# Designing a minibinder against a PepSY domain-containing protein

The target is a PepSY domain-containing protein from Alphaproteobacteria, and the sequence used here may cover only one of its domains.

Target sequence: MKVFATALLLFFAATGLASANCLSQAEARAVVASGQAQPLGAVAGQAGGEIIKAQLCRQGGGYVYVLSVLKNGQVTNVTVNANR

Starting design, a helical minibinder of 75 residues: MSEEELVKALVRFLERAFGGKLPSSPEEFLSRVREFERRVGRSFSEKARRKIEEFAENIVPLGATLEEAENFVLN

The two are predicted to dock like this:
């Protein structure tokens, strides 16, 4: 849990949960490279602000990006669809 | 030159080097950043370098664009 938990903890610091269905960096790279999910650049316009963290996660048999977005000095989480 | 201007110059260098698409490899991305530093004769500050490395490791593999790179490093 040290390496993955550190990255996930920054994402989940407010919740204190290790969410079950987000991919590791290596898994996410493989999923995007194989065309199973849209690349982040294809959907990044939906963020509505500056992306400061991104993680690819499984949801409902598909994929989503869970983004941390800085806008007006505030960080919010934005979920965008990553399905092909 | 300010560091903001240095970051913007890096983005233009990377756009020319990669043809408008970033690699998915953190190592390839960072190699070009180091090449840029050598060519301009100036290194990024430790703060900016950490943001560049974080972007390379965590965002580049997801298929990011250069607009995401500039925004991430400057903020």
């Amino acid at each position: 849990m040290k390496v993955f938990a550190t990255a996930l903890l920054l994402f989940f610091a407010a919740t204190g949960l290790a969410s079950a269905n987000c991919l590791s960096q290596a898994e996410a790279r493989a999923v995007v490279a194989s065309g199973q999910a849209q690349p982040l650049g294809a959907v990044a316009g939906q963020a509505g602000g500056e992306i400061i963290k991104a993680q690819l996660c499984r949801q409902g048999g598909g994929y989503v990006y869970v983004l941390s977005v800085l806008k007006n000095g505030q960080v919010t989480n934005v979920t965008v669809n990553a399905n092909r | 030159m300010s560091e903001e201007e240095l970051v913007k110059a890096l983005v233009r260098f990377l756009e020319r080097a990669f043809g408008g698409k970033l690699p998915s490899s953190p190592e390839e991305f960072l190699s070009r950043v180091r090449e840029f530093e050598r060519r301009v004769g100036r290194s990024f500050s430790e703060k900016a370098r950490r943001k560049i490395e974080e972007f390379a490791e965590n965002i580049v593999p997801l298929g990011a664009t250069l607009e995401e790179a500039e925004n991430f490093v400057l903020n």

The site on the target spans helices and strands. Its helical part includes Gln25, Ala28, Arg29, Val32, Leu40, Gly41 and Ala44, while the strands contribute Glu50, Ile51, Ile52, Ala54, Gln55 and Tyr65. All structures and binding effects described here are computed rather than measured. Each step mutates the working design, the best so far, and is judged against it. Mutations always refer to the binder.

## The periphery and the contact at target Leu40

Step 1 combines S43R, in a loop, with A69F, in helix 4. Neither original residue has a lasting contact with the target. The variant is expected to be a stronger binder and becomes the working design. The new residues make no lasting contact either, so the interface does not explain the gain.

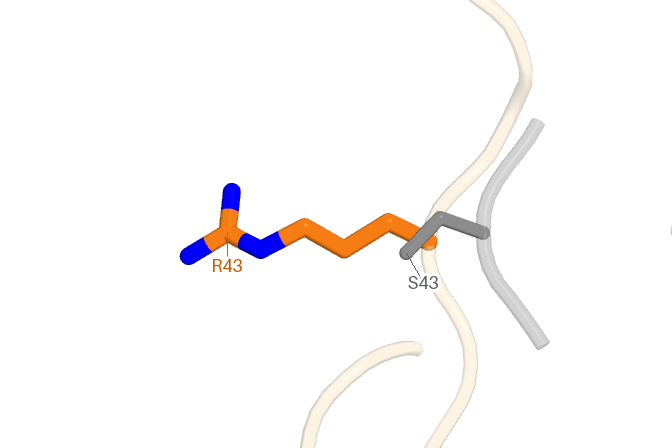
S43R, with the old side chain gray and the new one orange; target residues, blue in these close-ups, are too distant to appear here. These views use one predicted model apiece and draw its polar contacts as dashes; some don't hold up in repeat predictions, and the text doesn't count them.

Step 2 introduces L62Y and E68D. Binder Leu62, in helix 3, rests against the target's Leu40, Ala54 and Tyr65 and shares a backbone hydrogen bond with Leu40; binder Glu68 grazes target Leu40, Gly41 and Ala44. A weaker binder is expected, and both mutations are dropped. The variant has no reliable placement on the target. Tyrosine may be too bulky for the leucine's niche, although the shorter aspartate could also contribute.

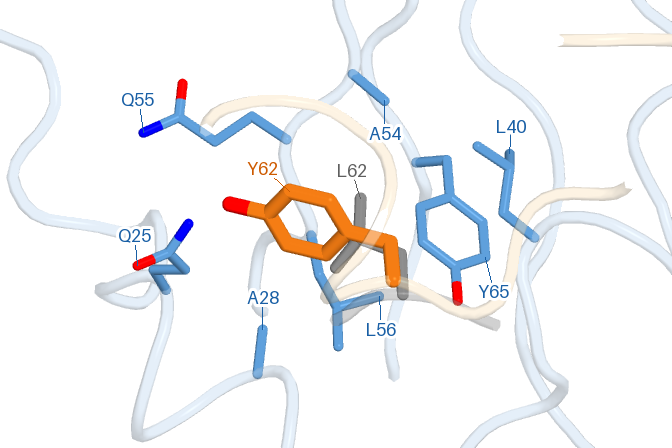
L62Y among target residues including Leu40, Ala54 and Tyr65.

## Target Gln25, Arg29 and the surrounding surface

In step 3, N58L and P61D alter helix 3, where Asn58 brushes target Ala54 and Pro61 lies against target Gln25 and Arg29. This pair is expected to give a much weaker binder and is discarded. No convincing complex emerges. Aspartate could in principle pair with the arginine, but proline's compact ring may suit this surface better; the loss of the binder's asparagine is another possible cause.

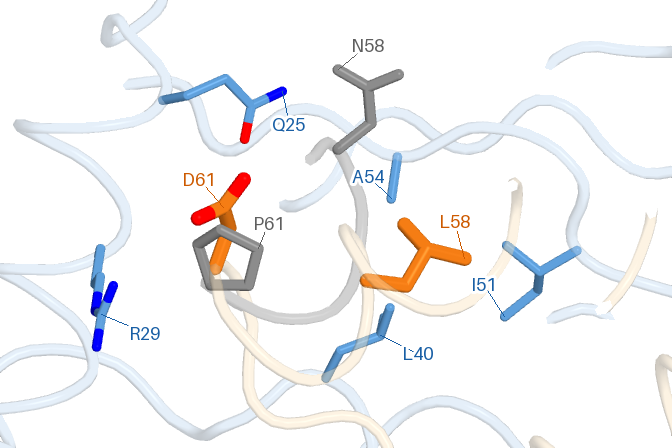
P61D and N58L with target Gln25, Arg29, Leu40, Ile51 and Ala54.

Step 4 pairs P26V with N58Q. Binder Pro26 lightly contacts target Gln25 and Arg29, as binder Asn58 does target Ala54. The expectation is a much weaker binder, so the working design stands. The variant's position on the target is uncertain. Removing proline may loosen the binder's helix 2, though that effect cannot be separated from lengthening residue 58.

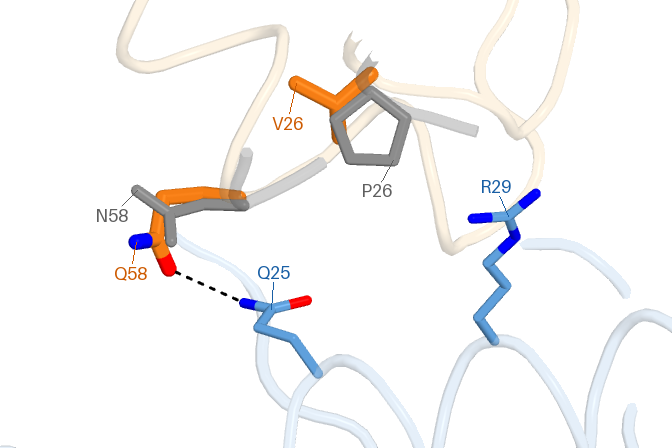
N58Q and P26V with target Gln25 and Arg29.

Step 5 makes S25E and E54V, at residues that only skim the target's Arg29 and Ile52, respectively. The result is expected to be a weaker binder and is not kept. Binder Glu25 forms a salt bridge with target Arg29, and Val54 remains marginal. However, binder Ser24 loses a hydrogen bond to that arginine, and binder Asn75 no longer leans on target Glu50. The new charge pair may displace more than it adds.

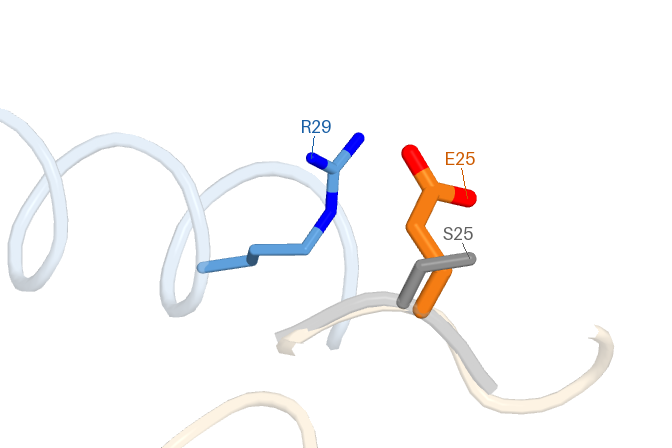
S25E beside target Arg29.

## Outer positions and the contacts at target Leu40 and Ile52

Step 6, K47E, reverses the charge of a helix 3 residue with no persistent target contact. The variant is expected to be about as strong a binder, and Lys47 stays. The glutamate also finds no partner, which probably accounts for the tolerance.

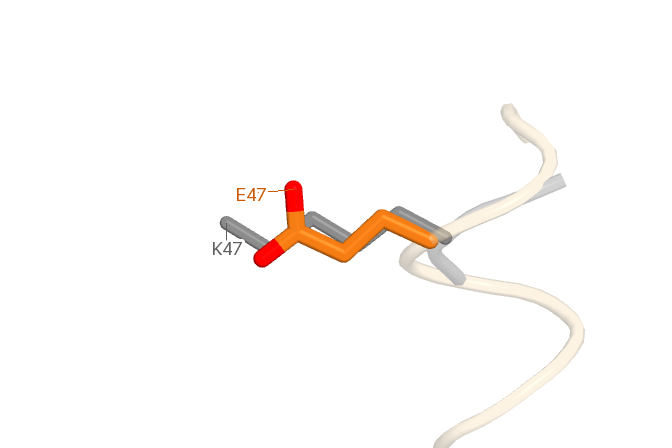
K47E, with no target residue near enough to draw.

Step 7 brings together L62E and F72Y. Binder Leu62 sits against target Leu40, Ala54 and Tyr65, and binder Phe72 against target Ile52. A much weaker binder is expected, and the pair is rejected. No bound arrangement is predicted with confidence. Burying a charge among nonpolar groups is usually costly, so position 62 may need both leucine's size and its hydrophobicity, although the hydroxyl added at position 72 may share the blame.

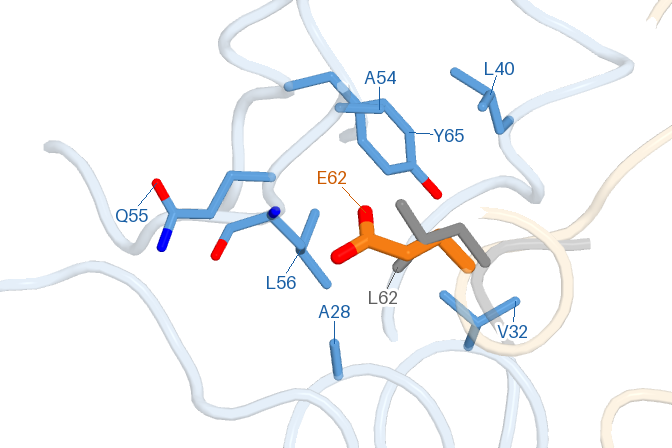
L62E, laid onto the earlier design's pose, among target residues including Ala28, Leu40, Ala54 and Tyr65.

In step 8, R32K and V60A change residues in helices 2 and 3 that do not consistently reach the target. This variant is expected to be a stronger binder, and both mutations are carried forward. Neither replacement engages the target, leaving the gain unexplained by contacts.

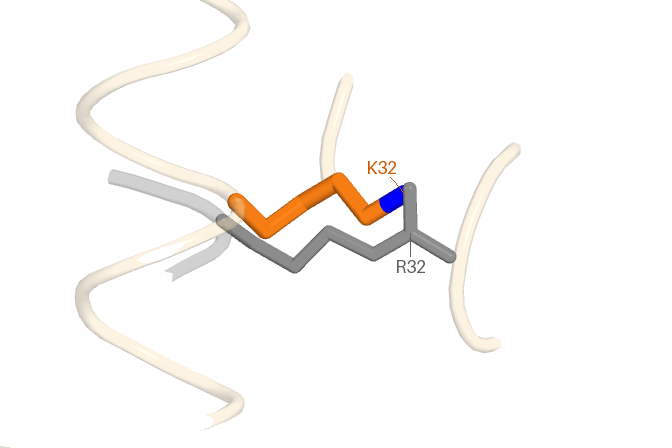
R32K, with no target residue within drawing distance.

Step 9 tests T65Y with F72Y. Binder Thr65 grazes target Gly41, while binder Phe72 rests on target Ile52. Together the mutations are expected to make a much weaker binder, and neither is retained. Neither tyrosine holds a target contact, and hydrogen bonds from binder Ser24 to target Arg29 and from binder Glu57 to target Gln25 disappear. Such scattered losses suggest that the whole binder shifts. F72Y is common to steps 7 and 9, but neither isolates it.

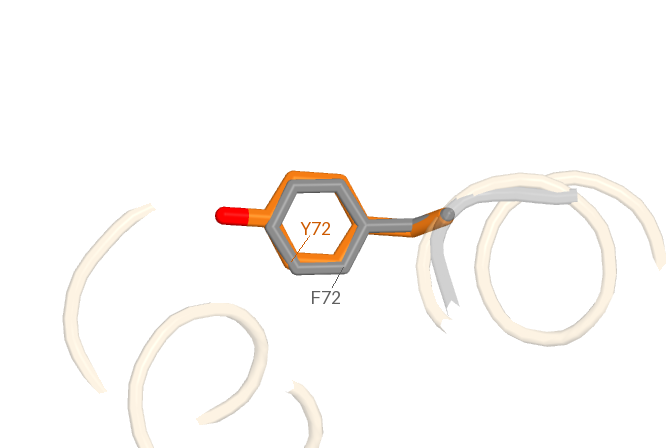
F72Y, with the old binder laid onto the new pose and no target residue close enough to show.

Step 10 makes R42Q at a loop position without a regular target partner. Neither a stronger nor a weaker binder is expected, so Arg42 remains. The glutamine likewise stays out of the interface, and a hydrogen bond gained between binder Asn58 and target Gln25 brings no evident benefit.

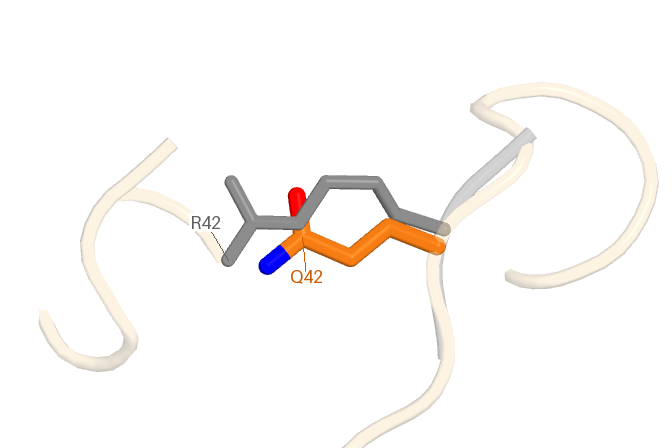
R42Q, with no target residue nearby to draw.

## Backbone contacts and the target's strands

Step 11 combines S24E and G63E. Binder Ser24 lies against target Arg29 and hydrogen bonds to it through both backbone and side chain; binder Gly63 bonds backbone to backbone with target Gly41. The variant is expected to be a much weaker binder and is set aside. It cannot be placed reliably, perhaps because these close approaches leave little room for long, charged side chains.

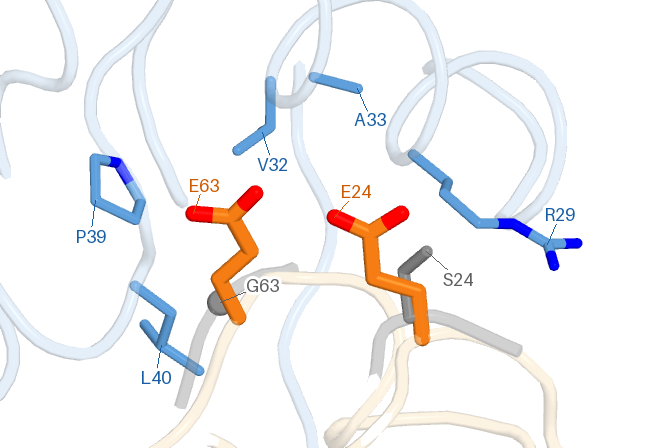
G63E and S24E with target Arg29, Val32, Ala33, Pro39 and Leu40.

In step 12, E57D and N58R replace two residues that each make a backbone hydrogen bond with target Gln25. A weaker binder is expected, and the working design is unchanged. Binder Arg58 keeps its bond and settles against the glutamine, but Asp57 retains only a glancing contact. The added packing apparently fails to offset the lost bond.

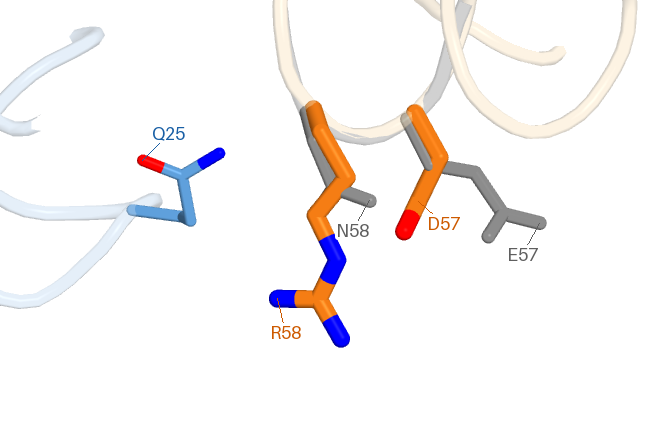
N58R and E57D beside target Gln25.

Step 13, N71H, alters a helix 4 residue that just reaches target Glu50. Histidine is expected to give a weaker binder and is not adopted. Its contact is equally faint, and binder Asn75 gains packing against that glutamate, so the contacts offer no clear reason for the decline.

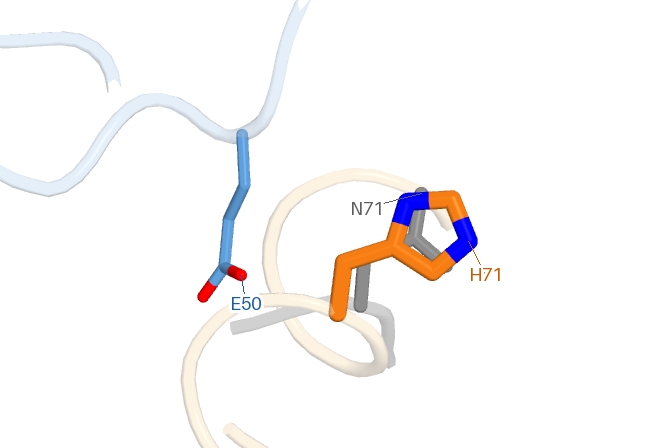
N71H beside target Glu50.

Step 14 introduces E54H and I59K. Binder Glu54 brushes target Ile52, and binder Ile59 lightly contacts target Gln25, Leu40, Ile51 and Ile52. The pair is expected to yield a much weaker binder and is dropped. No dependable complex is predicted. Lysine may bring charge into a largely nonpolar region or disturb the binder's own packing, though a role for histidine cannot be excluded.

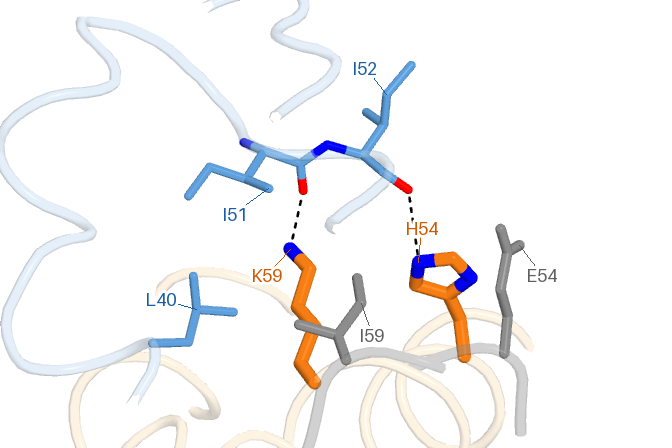
I59K and E54H with target Leu40, Ile51 and Ile52.

## From target Gly41 to Glu50

Step 15 makes G63K alone, replacing the glycine whose backbone bonds to target Gly41. A much weaker binder is expected, so glycine stays. As with glutamate in step 11, the binding position becomes uncertain. Since both charges fare poorly, the likelier problem is side-chain bulk or a loop conformation that needs glycine.

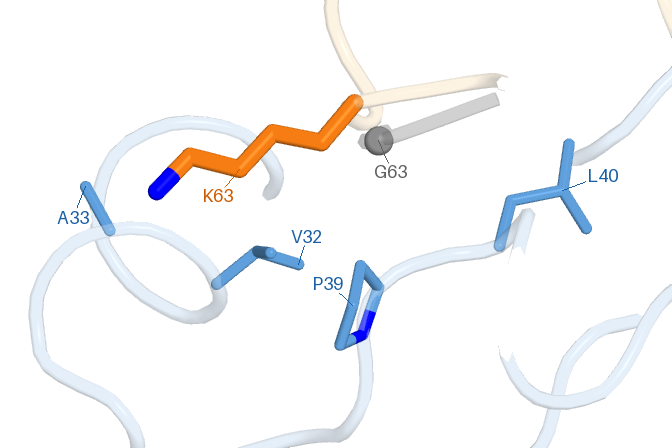
G63K with target Val32, Ala33, Pro39 and Leu40.

In step 16, A64T changes the neighbouring loop residue, which skims target Leu40 and Gly41. The variant is expected to be a much weaker binder and is discarded. Threonine grazes only Gly41. Binder Gly63 gains a backbone bond to target Leu40, but binder Ser24 loses its backbone bond to target Arg29, and binder Glu68 its packing against target Ala44. The branched side chain may distort a closely fitted loop.

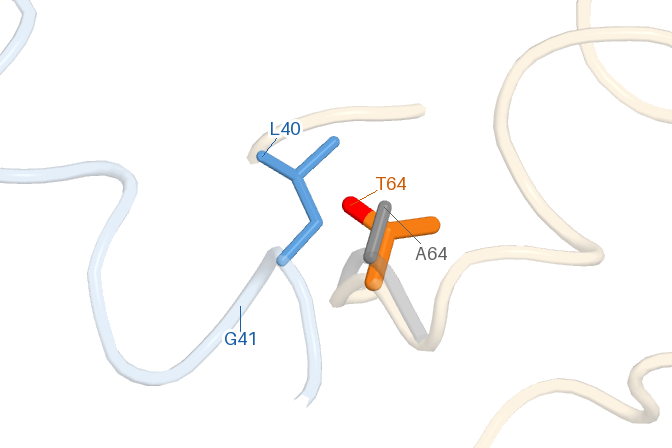
A64T beside target Leu40 and Gly41.

Step 17, E68M, replaces a helix 4 glutamate that rests against target Ala44. This mutation is expected to give a stronger binder and enters the working design. Methionine contacts both Leu40 and Ala44 of the target. Binder Gly63 gains a backbone bond to target Leu40, while binder Ser24 loses its backbone bond to target Arg29. Because the same exchange occurs in step 16, the benefit more plausibly comes from placing a flexible, nonpolar side chain on a hydrophobic patch.

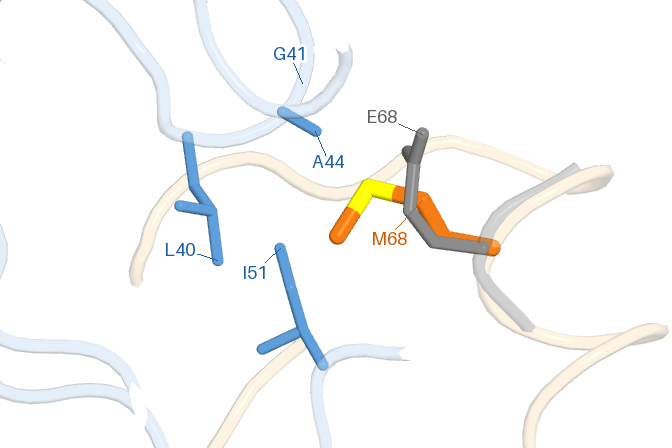
E68M with target Leu40, Gly41, Ala44 and Ile51.

Step 18 pairs N71E with N75Q, at two residues in faint contact with target Glu50. A binder of similar strength is expected, and both asparagines stay. The longer side chains each lie against that glutamate, but binder Gly63 loses its backbone bond to target Leu40, and these effects may cancel.

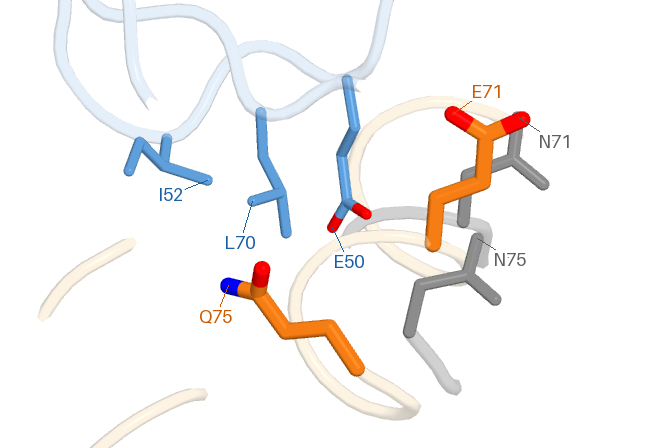
N75Q and N71E with target Glu50, Ile52 and Leu70.

## The interface as a whole

The best design is that of step 17, carrying R32K, S43R, V60A, E68M and A69F. It is expected to be a much stronger binder than the starting design, and its interface is predicted with confidence.

Final sequence: MSEEELVKALVRFLERAFGGKLPSSPEEFLSKVREFERRVGRRFSEKARRKIEEFAENIAPLGATLEMFENFVLN

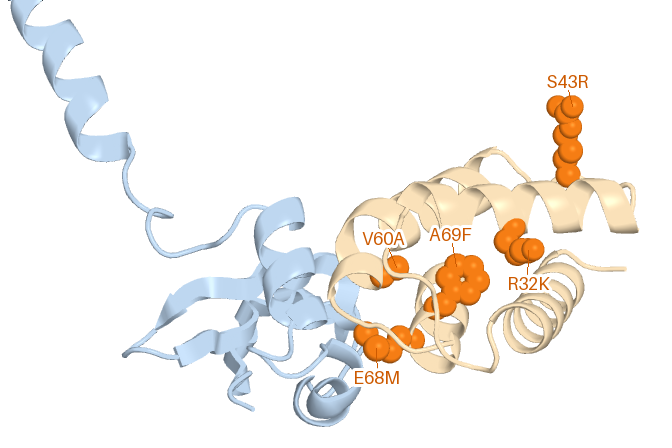
The final complex, with the target pale blue, the binder pale orange and side chains that differ from the start as orange spheres.

The predictions favor a hydrophobic centre secured by backbone hydrogen bonds. Binder Leu62 fits against target Ala28, Leu40, Ala54 and Tyr65, binder Met68 covers target Leu40 and Ala44, and binder Phe72 meets target Ile52. Small residues, Gly63 and Ala64, appear to let the binder's loop approach the backbone of target Leu40 and Gly41. On the polar flank, the binder's Ser24, Glu57 and Pro61 engage target Gln25 and Arg29 through hydrogen bonds and compact packing.

Single mutations argue against enlarging binder positions 63 and 64 or placing histidine at 71. Paired mutations argue, less firmly, against charge at 24, 59, 61 or 62, tyrosine at 62 or 72, and replacing Asn58. Overall, the predictions favor nonpolar coverage around target Leu40 and Ala44 over extra polar contacts at the rim.